# Fitting a nanobody to a fungal A/B barrel protein

How can a binder grip a surface that offers mostly glycine backbone and small nonpolar side chains, bordered by lysine and glutamate? That is the problem at this site on the stress-response A/B barrel domain-containing protein of Filobasidium floriforme.

Target sequence: MLPRILTTAAITTTLLRQTIKKMAPVTHIVGFRFKPTVSEEDKQRLIREMVGLGKNCVKEDGKPYILSLTGGPQSSPEKAFATPHDLVFHVLFASAADRDYYLEKDQAHKKFGGETAAKLLDGENGGVVVLDFEHVLEG

Starting nanobody: QVQLVESGGGLVQAGDSLRLSCAASGRTSSLNWVGWFRQAPGKERERVASIYIIWDVKDYADSVKGRFTISRDNAKRTLYLQMNTLKPEDTAVYYCAAVDNDVEKYWGQGTQVTVSS

This is the structural model for those sequences.
């Protein structure tokens, strides 16, 4: 049998190509606006459930993939520029692919949407606003 | 940037069914909420049914639950309202509405539904 040494170079080239495919991190910022009739208890439940997605969102292997999920009440003193949203959340993903999985596939996110958010948020008056960006290397 | 055009209204008898359509054009990929509203003579406009696009979740006014069904056909960019077991109190102008990611609301011109007893 001829040598297997040539396959070592091919394996190294494959590993370099996989490294080149690394995706930039993505920040997903979402604002929520409650319906006028929503109780304080229901607002706090939504906050707990939304923050809880940071650990409850998992892929098929059962592993969490959200790097960070934080948020809270809108508190900007710049009233002329602040949106009418009551809550703001910052969600950090390792890649656009992870953000897309969260939006399209994640069952905990879908359950949160259907069982909690859709009942409490004021969709006809801008109940959800989204700002996404891929991280730049330097500022 | 989004245009909405309703169709399918008309005069029907109590107990009949009717299906409304709302054709959307323009920047429809930016929409995150769509719905149907109605306004009867002398009354305020009320939400009838809606879809939260990001979760694909439907919501209905109590007065129409079990009788009306909202749905979408993404390929046709069309929103539907199937109205079954119509009652005279369902008589109204029905409006299609959508909200985009800049919190801008778009309205159609409306379609009349009249339910006679």
């Amino acid at each position: 049998m001829l040598p297997r040494i040539l396959t070592t170079a091919a394996i190294t080239t494959t590993l370099l190509r996989q490294t080149i495919k690394k995706m930039a991190p993505v920040t997903h910022i979402v604002g929520f606006r409650f319906k006028p009739t929503v109780s304080e208890e229901d607002k706090q439940r939504l906050i707990r459930e939304m923050v809880g997605l940071g650990k409850n969102c998992v892929k098929e292997d059962g592993k969490p993939y959200i790097l960070s999920l934080t948020g809270g009440p809108q508190s900007s003193p710049e009233k002329a520029f602040a949106t009418p949203h009551d809550l703001v959340f910052h969600v950090l993903f390792a890649s656009a692919a992870d953000r897309d999985y969260y939006l399209e596939k994640d069952q905990a996110h879908k359950k949160f949407g259907g069982e909690t958010a859709a009942k409490l948020l004021d969709g006809e008056n801008g109940g959800v606003v989204v700002l996404d960006f891929e991280h730049v290397l330097e500022g | 940037q989004v245009q909405l055009v309703e169709s399918g209204g008309g005069l029907v008898q109590a107990g009949d069914s009717l299906r409304l359509s709302c054709a959307a054009s323009g920047r429809t990929s930016s929409l995150n909420w769509v719905g149907w509203f109605r306004q009867a003579p002398g009354k305020e406009r009320e939400r009838v049914a809606s879809i939260y696009i990001i979760w694909d979740v439907k919501d209905y006014a109590d007065s129409v639950k079990g009788r009306f069904t909202i749905s979408r056909d993404n390929a046709k960019r069309t929103l539907y309202l199937q109205m079954n077991t119509l009652k005279p109190e369902d008589t109204a102008v029905y409006y299609c509405a959508a909200v985009d990611n800049d919190v801008e609301k778009y309205w159609g011109q409306g379609t009349q539904v009249t339910v006679s007893s």

All structures and binding outcomes here are computed predictions, not measurements. Each step makes replacements in the reference, the best design so far. Numbering is sequential along each chain, and residues are the nanobody's unless marked as the target's.

## Step 1

Problem: W33 lies against target G123 and E124, and N32 grazes target V128. What does N32L/W33S do?

Solution: Predicted binding is far weaker, with no reliable pose. Serine probably cannot replace a broad ring against this loop, though N32L may contribute.

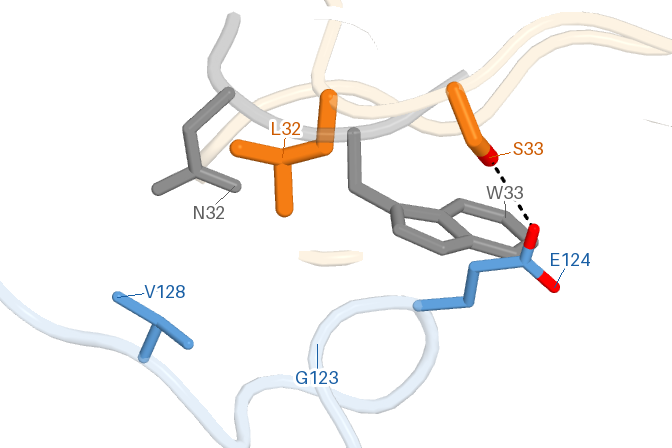
W33S and N32L near target G123, E124 and V128, with old side chains gray, new ones orange and target residues blue. The close-ups each come from a single predicted structure, whose polar contacts are dashed; some don't hold up in repeat predictions, and the text doesn't count them.

## Step 2

Problem: Y52 hydrogen-bonds to the target's G123 backbone, I54 and W55 meet target V128, W55 also covers the target helix, and V99 touches target E124. How does Y52Q/I54L/W55Y/V99D fare?

Solution: It gives much weaker predicted binding and no dependable placement. Reduced aromatic surface or an acid beside target E124 could be responsible.

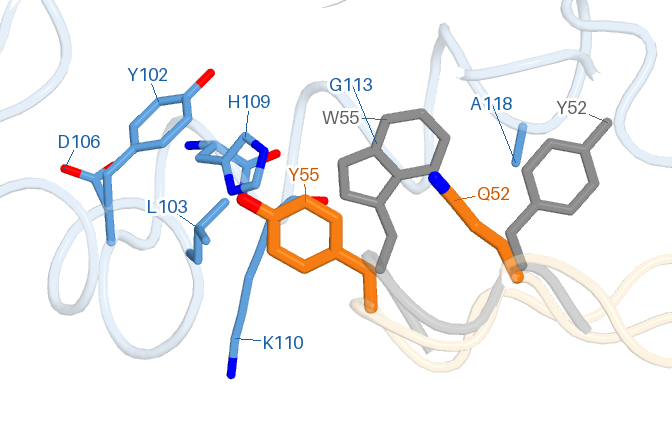
W55Y and Y52Q, overlaid on the earlier pose, near target H109, G113 and A118.

## Step 3

Problem: Y52 contacts target A118, L121 and G123, while D102 has no lasting partner. What follows from Y52E/D102S?

Solution: Predicted binding is stronger, and this becomes the reference. E52 touches only target A118, while W55 trades target L121 and V128 for G114. These contacts do not explain the gain.

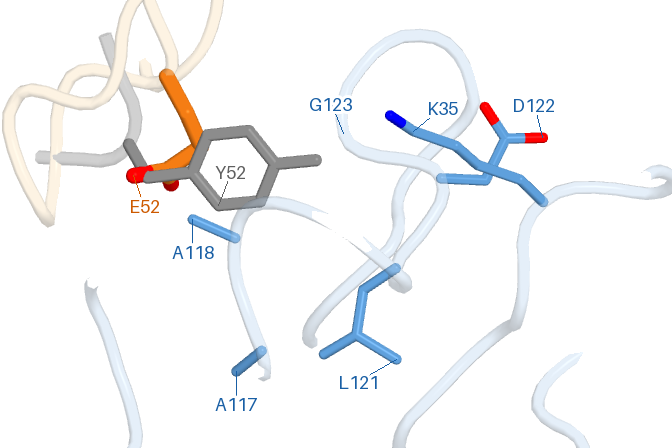
Y52E beside target A118, L121 and G123.

## Step 4

Problem: E52 rests on target A118, and S102 has no regular contact. What about E52I/S102G?

Solution: The pair weakens predicted binding. I52 still meets target A118, but V103 loses target N125, possibly through a rearrangement of CDR3, the third binding loop.

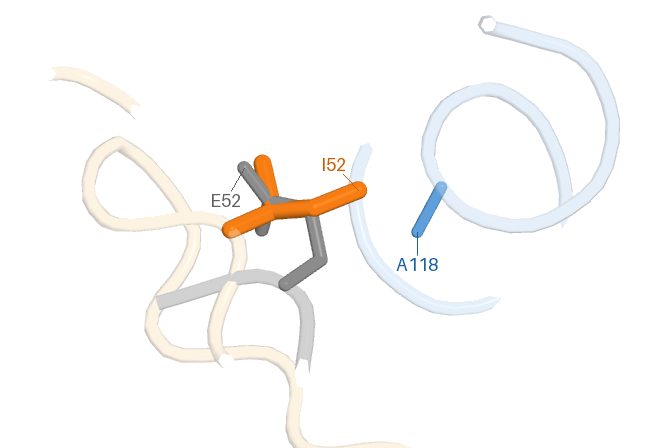
E52I beside target A118.

## Step 5

Problem: V57 touches target G114 and A118, and V103 meets target N125 and G126. N32 and D59 brush target G123 and K35, respectively. What does N32D/V57E/D59R/V103I bring?

Solution: Predicted binding is much weaker, and the pose is uncertain. Glutamate against the helix and arginine near target K35 are plausible causes.

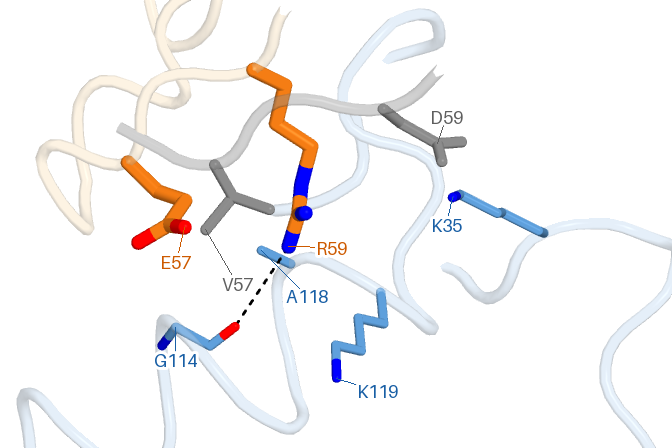
V57E and D59R with target K35, G114, A118 and K119.

## Step 6

Problem: D59 skims target K35, and V103 sits against target N125 and G126. How does D59Y/V103D compare?

Solution: Far weaker binding is predicted, without a credible pose. Burying aspartate against the loop may be costly, although its effect is not isolated.

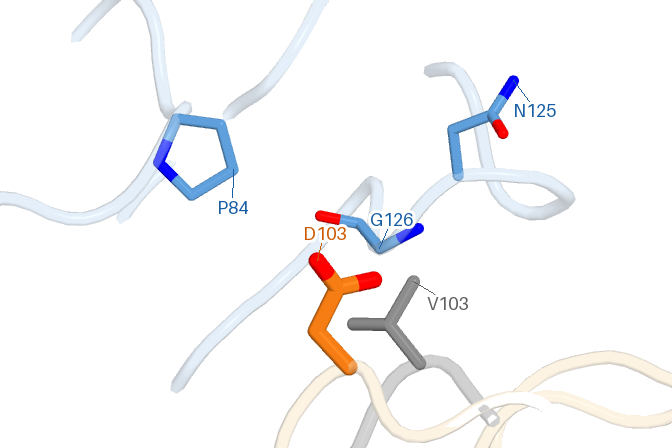
V103D near target P84, N125 and G126.

## Step 7

Problem: W33 covers target G123 and E124, and E52 meets target A118. What happens with W33Y/E52I?

Solution: Predicted binding weakens. Both positions keep their partners, but the pose shifts. N32 and I54 engage target V128, W55 exchanges target G114 and A118 for F32, and V103 loses target N125. The smaller ring may seat the nanobody less well.

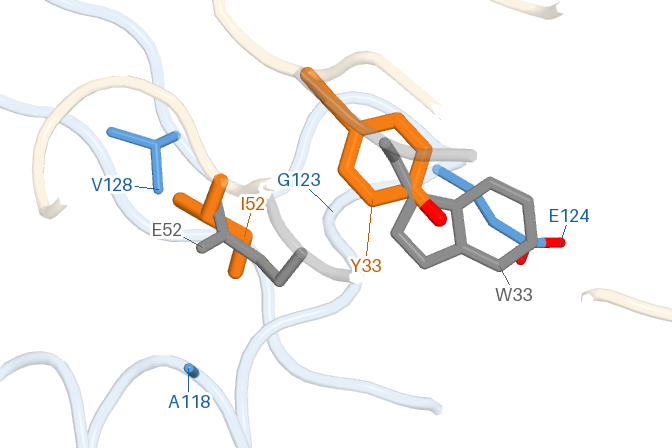
W33Y and E52I with target A118, G123, E124 and V128.

## Step 8

Problem: K105 forms a salt bridge with target E124, V103 contacts target N125 and G126, and N32 and D59 graze target G123 and K35. What comes of N32T/D59L/V103I/K105L?

Solution: Predicted binding is far weaker, with no settled pose. Leucine cannot form the salt bridge, which may account for part of the loss.

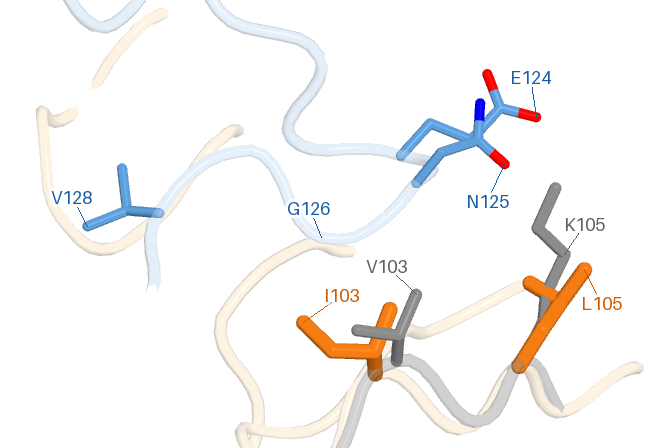
V103I and K105L, overlaid on the earlier pose, near target E124, N125 and G126.

## Step 9

Problem: E52 touches target A118 and V99 target E124, while N32 and D59 skim target G123 and K35. What is the effect of N32R/E52Q/D59Q/V99R?

Solution: The result is much weaker predicted binding and no trustworthy placement. Two long arginines may crowd the target loop despite its negative charge.

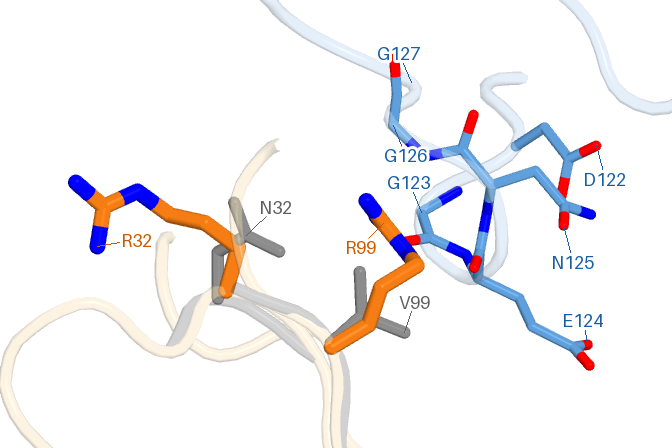
V99R and N32R, overlaid on the earlier pose, along target D122 to G127.

## Step 10

Problem: Neither S102 nor E104 consistently touches the target. What does S102G/E104N do?

Solution: Predicted binding is essentially unchanged, so the reference stays. The new residues also lack lasting contacts, which probably explains the tolerance.

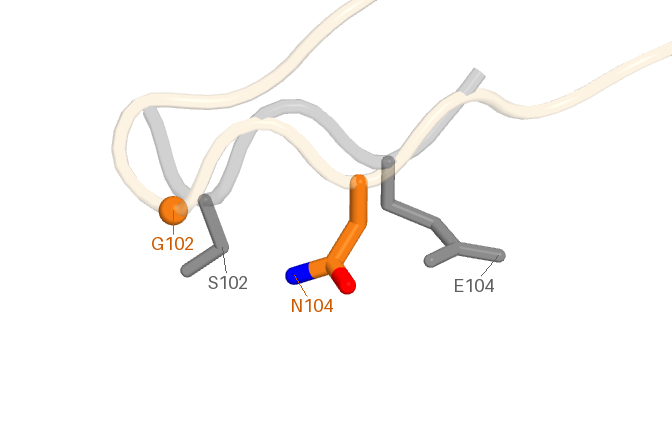
S102G and E104N, with no target residue near enough to draw.

## Step 11

Problem: E52 lies against target A118, and K58 has no regular partner. How does E52I/K58P fare?

Solution: Stronger predicted binding makes this the reference. I52 touches target A118 and G123, W55 regains target L121 and V128, and D59 forms a salt bridge with target K35. W55 loses target G114, and V57 loses target A118.

Since E52I fares worse in steps 4 and 7, proline may help by shaping CDR2, despite making no stable contact itself.

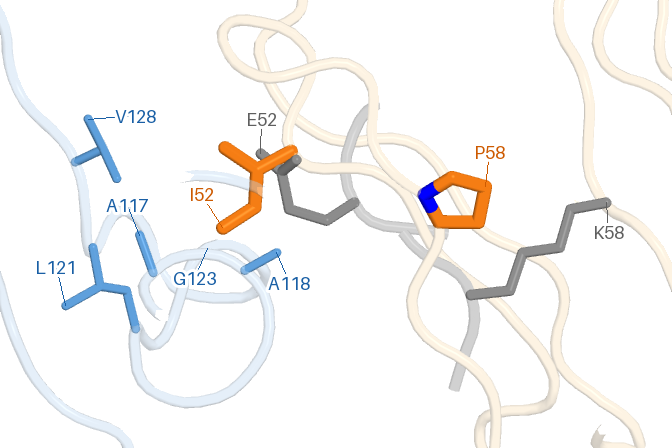
E52I and K58P with target A118, L121, G123 and V128.

## Step 12

Problem: V57 rests on target G114, while L31, I53 and E104 lack steady contacts. What follows from L31I/I53V/V57A/E104R?

Solution: Predicted binding is stronger, and all four replacements carry forward. A57 only brushes target G113, G114 and A118. A smaller side chain may let the helix sit closer, but no single replacement can be credited.

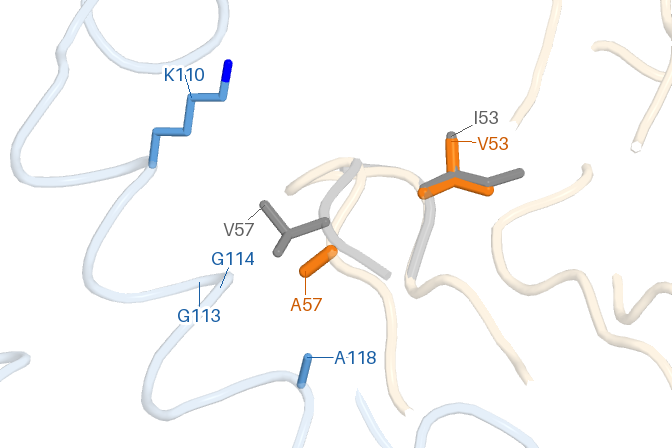
V57A and I53V near target G113, G114 and A118.

## Step 13

Problem: W33 covers target G123 and E124. W55 nestles among target F32, G113, A117, L121 and V128 and hydrogen-bonds to target H109. D59 and K105 pair with target K35 and E124. What about W33K/W55L/D59Q/K105N?

Solution: Binding is predicted to be far weaker, and no reliable pose emerges. Removing both rings and both salt bridges probably strips away too much interface.

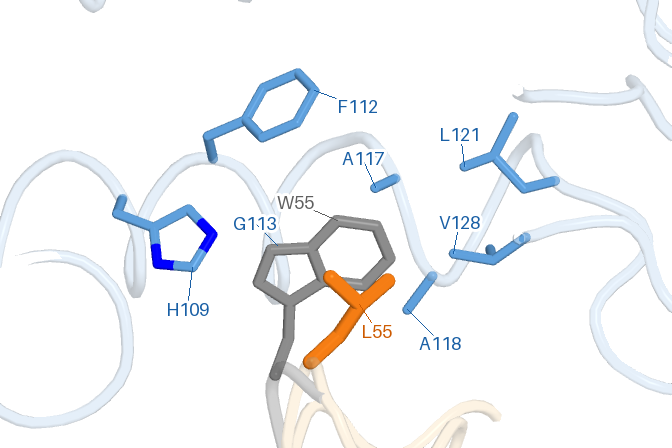
W55L, overlaid on the earlier pose, among target H109, G113, A117, L121 and V128.

## Step 14

Problem: P58 grazes target A118 and K119, while D59 pairs with target K35 and touches target K119. What does P58V/D59R bring?

Solution: Predicted binding becomes much weaker. V58 has no lasting contact, and R59 meets target A118 and K119 but sits close to target K35. Charge repulsion, perhaps with the loss of proline, seems to outweigh a new salt bridge from R47 to target E124.

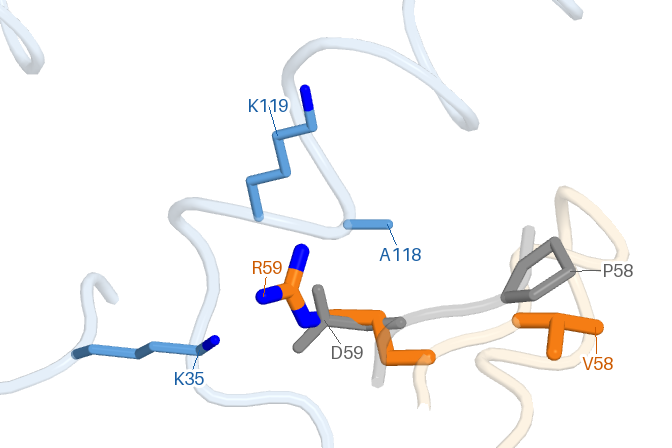
D59R and P58V with target K35, A118 and K119.

## Step 15

Problem: W33 contacts target G123 and E124, and I52 contacts target A118 and G123. How does W33F/I52R compare?

Solution: It yields far weaker predicted binding. Those contacts persist, and R52 hydrogen-bonds to the target's L121 backbone. However, W55 loses target F32, and K105 trades packing against target E124 for a hydrogen bond to target N125, suggesting a disturbed fit.

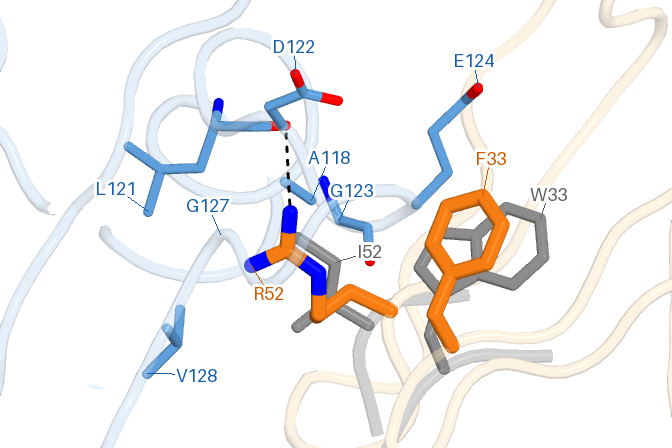
I52R and W33F near target A118, L121, G123 and E124.

## Step 16

Problem: A57 skims target G113, G114 and A118, and V103 lies against target N125 and G126. What happens with A57T/V103L?

Solution: Weaker binding is predicted. T57 presses on target G114, the nanobody's L103 only grazes the loop, and I52 loses target A118. The added bulk may hold the surfaces apart.

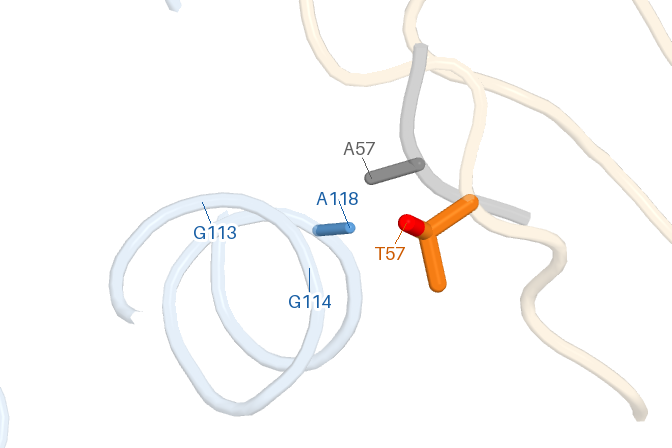
A57T beside target G113, G114 and A118.

## Step 17

Problem: D59 and K105 form salt bridges with target K35 and E124. What does D59Y/K105H do?

Solution: Predicted binding is weaker. Y59 scarcely reaches target K35, and H105 hydrogen-bonds to the target's E124 backbone. R47 gains a salt bridge to that glutamate, apparently too little to replace the two lost.

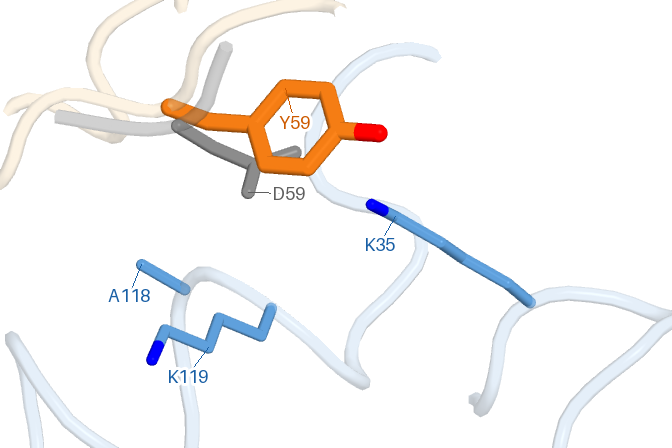
D59Y with target K35, A118 and K119.

## What does this target want from a binder?

The best design comes from step 12. It carries L31I/Y52I/I53V/V57A/K58P/D102S/E104R, with a confidently modelled interface and far stronger predicted binding than the start.

Final sequence: QVQLVESGGGLVQAGDSLRLSCAASGRTSSINWVGWFRQAPGKERERVASIIVIWDAPDYADSVKGRFTISRDNAKRTLYLQMNTLKPEDTAVYYCAAVDNSVRKYWGQGTQVTVSS

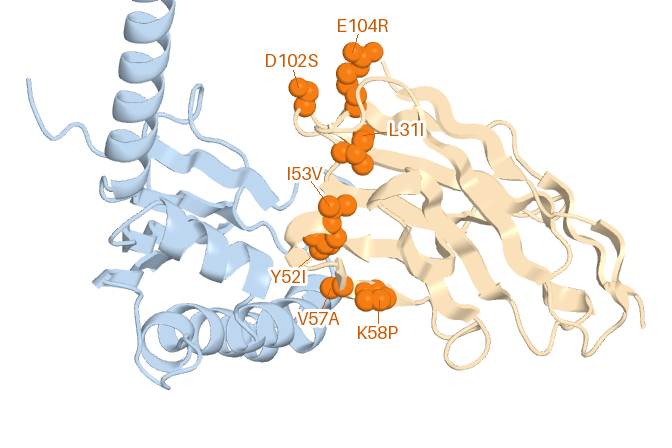
The final complex, with the target pale blue, the nanobody pale orange and side chains that differ from the start as orange spheres.

The predictions favor two tryptophans: W33 against target G123 and E124, and W55 among target F32, H109, A117, L121 and V128. Compact nonpolar side chains complete the fit, with I52 at target A118 and G123, and V99 and V103 along target E124 to G126. Isoleucine at 52 is favored only alongside P58, and the best design puts a small alanine at 57, facing the helix glycines. Complementary charges are also preferred, D59 for target K35 and K105 for target E124.

The predictions disfavor designs that shrink the tryptophans, put positive charge at 59, remove the salt bridges, or add bulk or charge at 57, 99 or 103. Because replacements always come in groups, these preferences for individual positions remain inferences.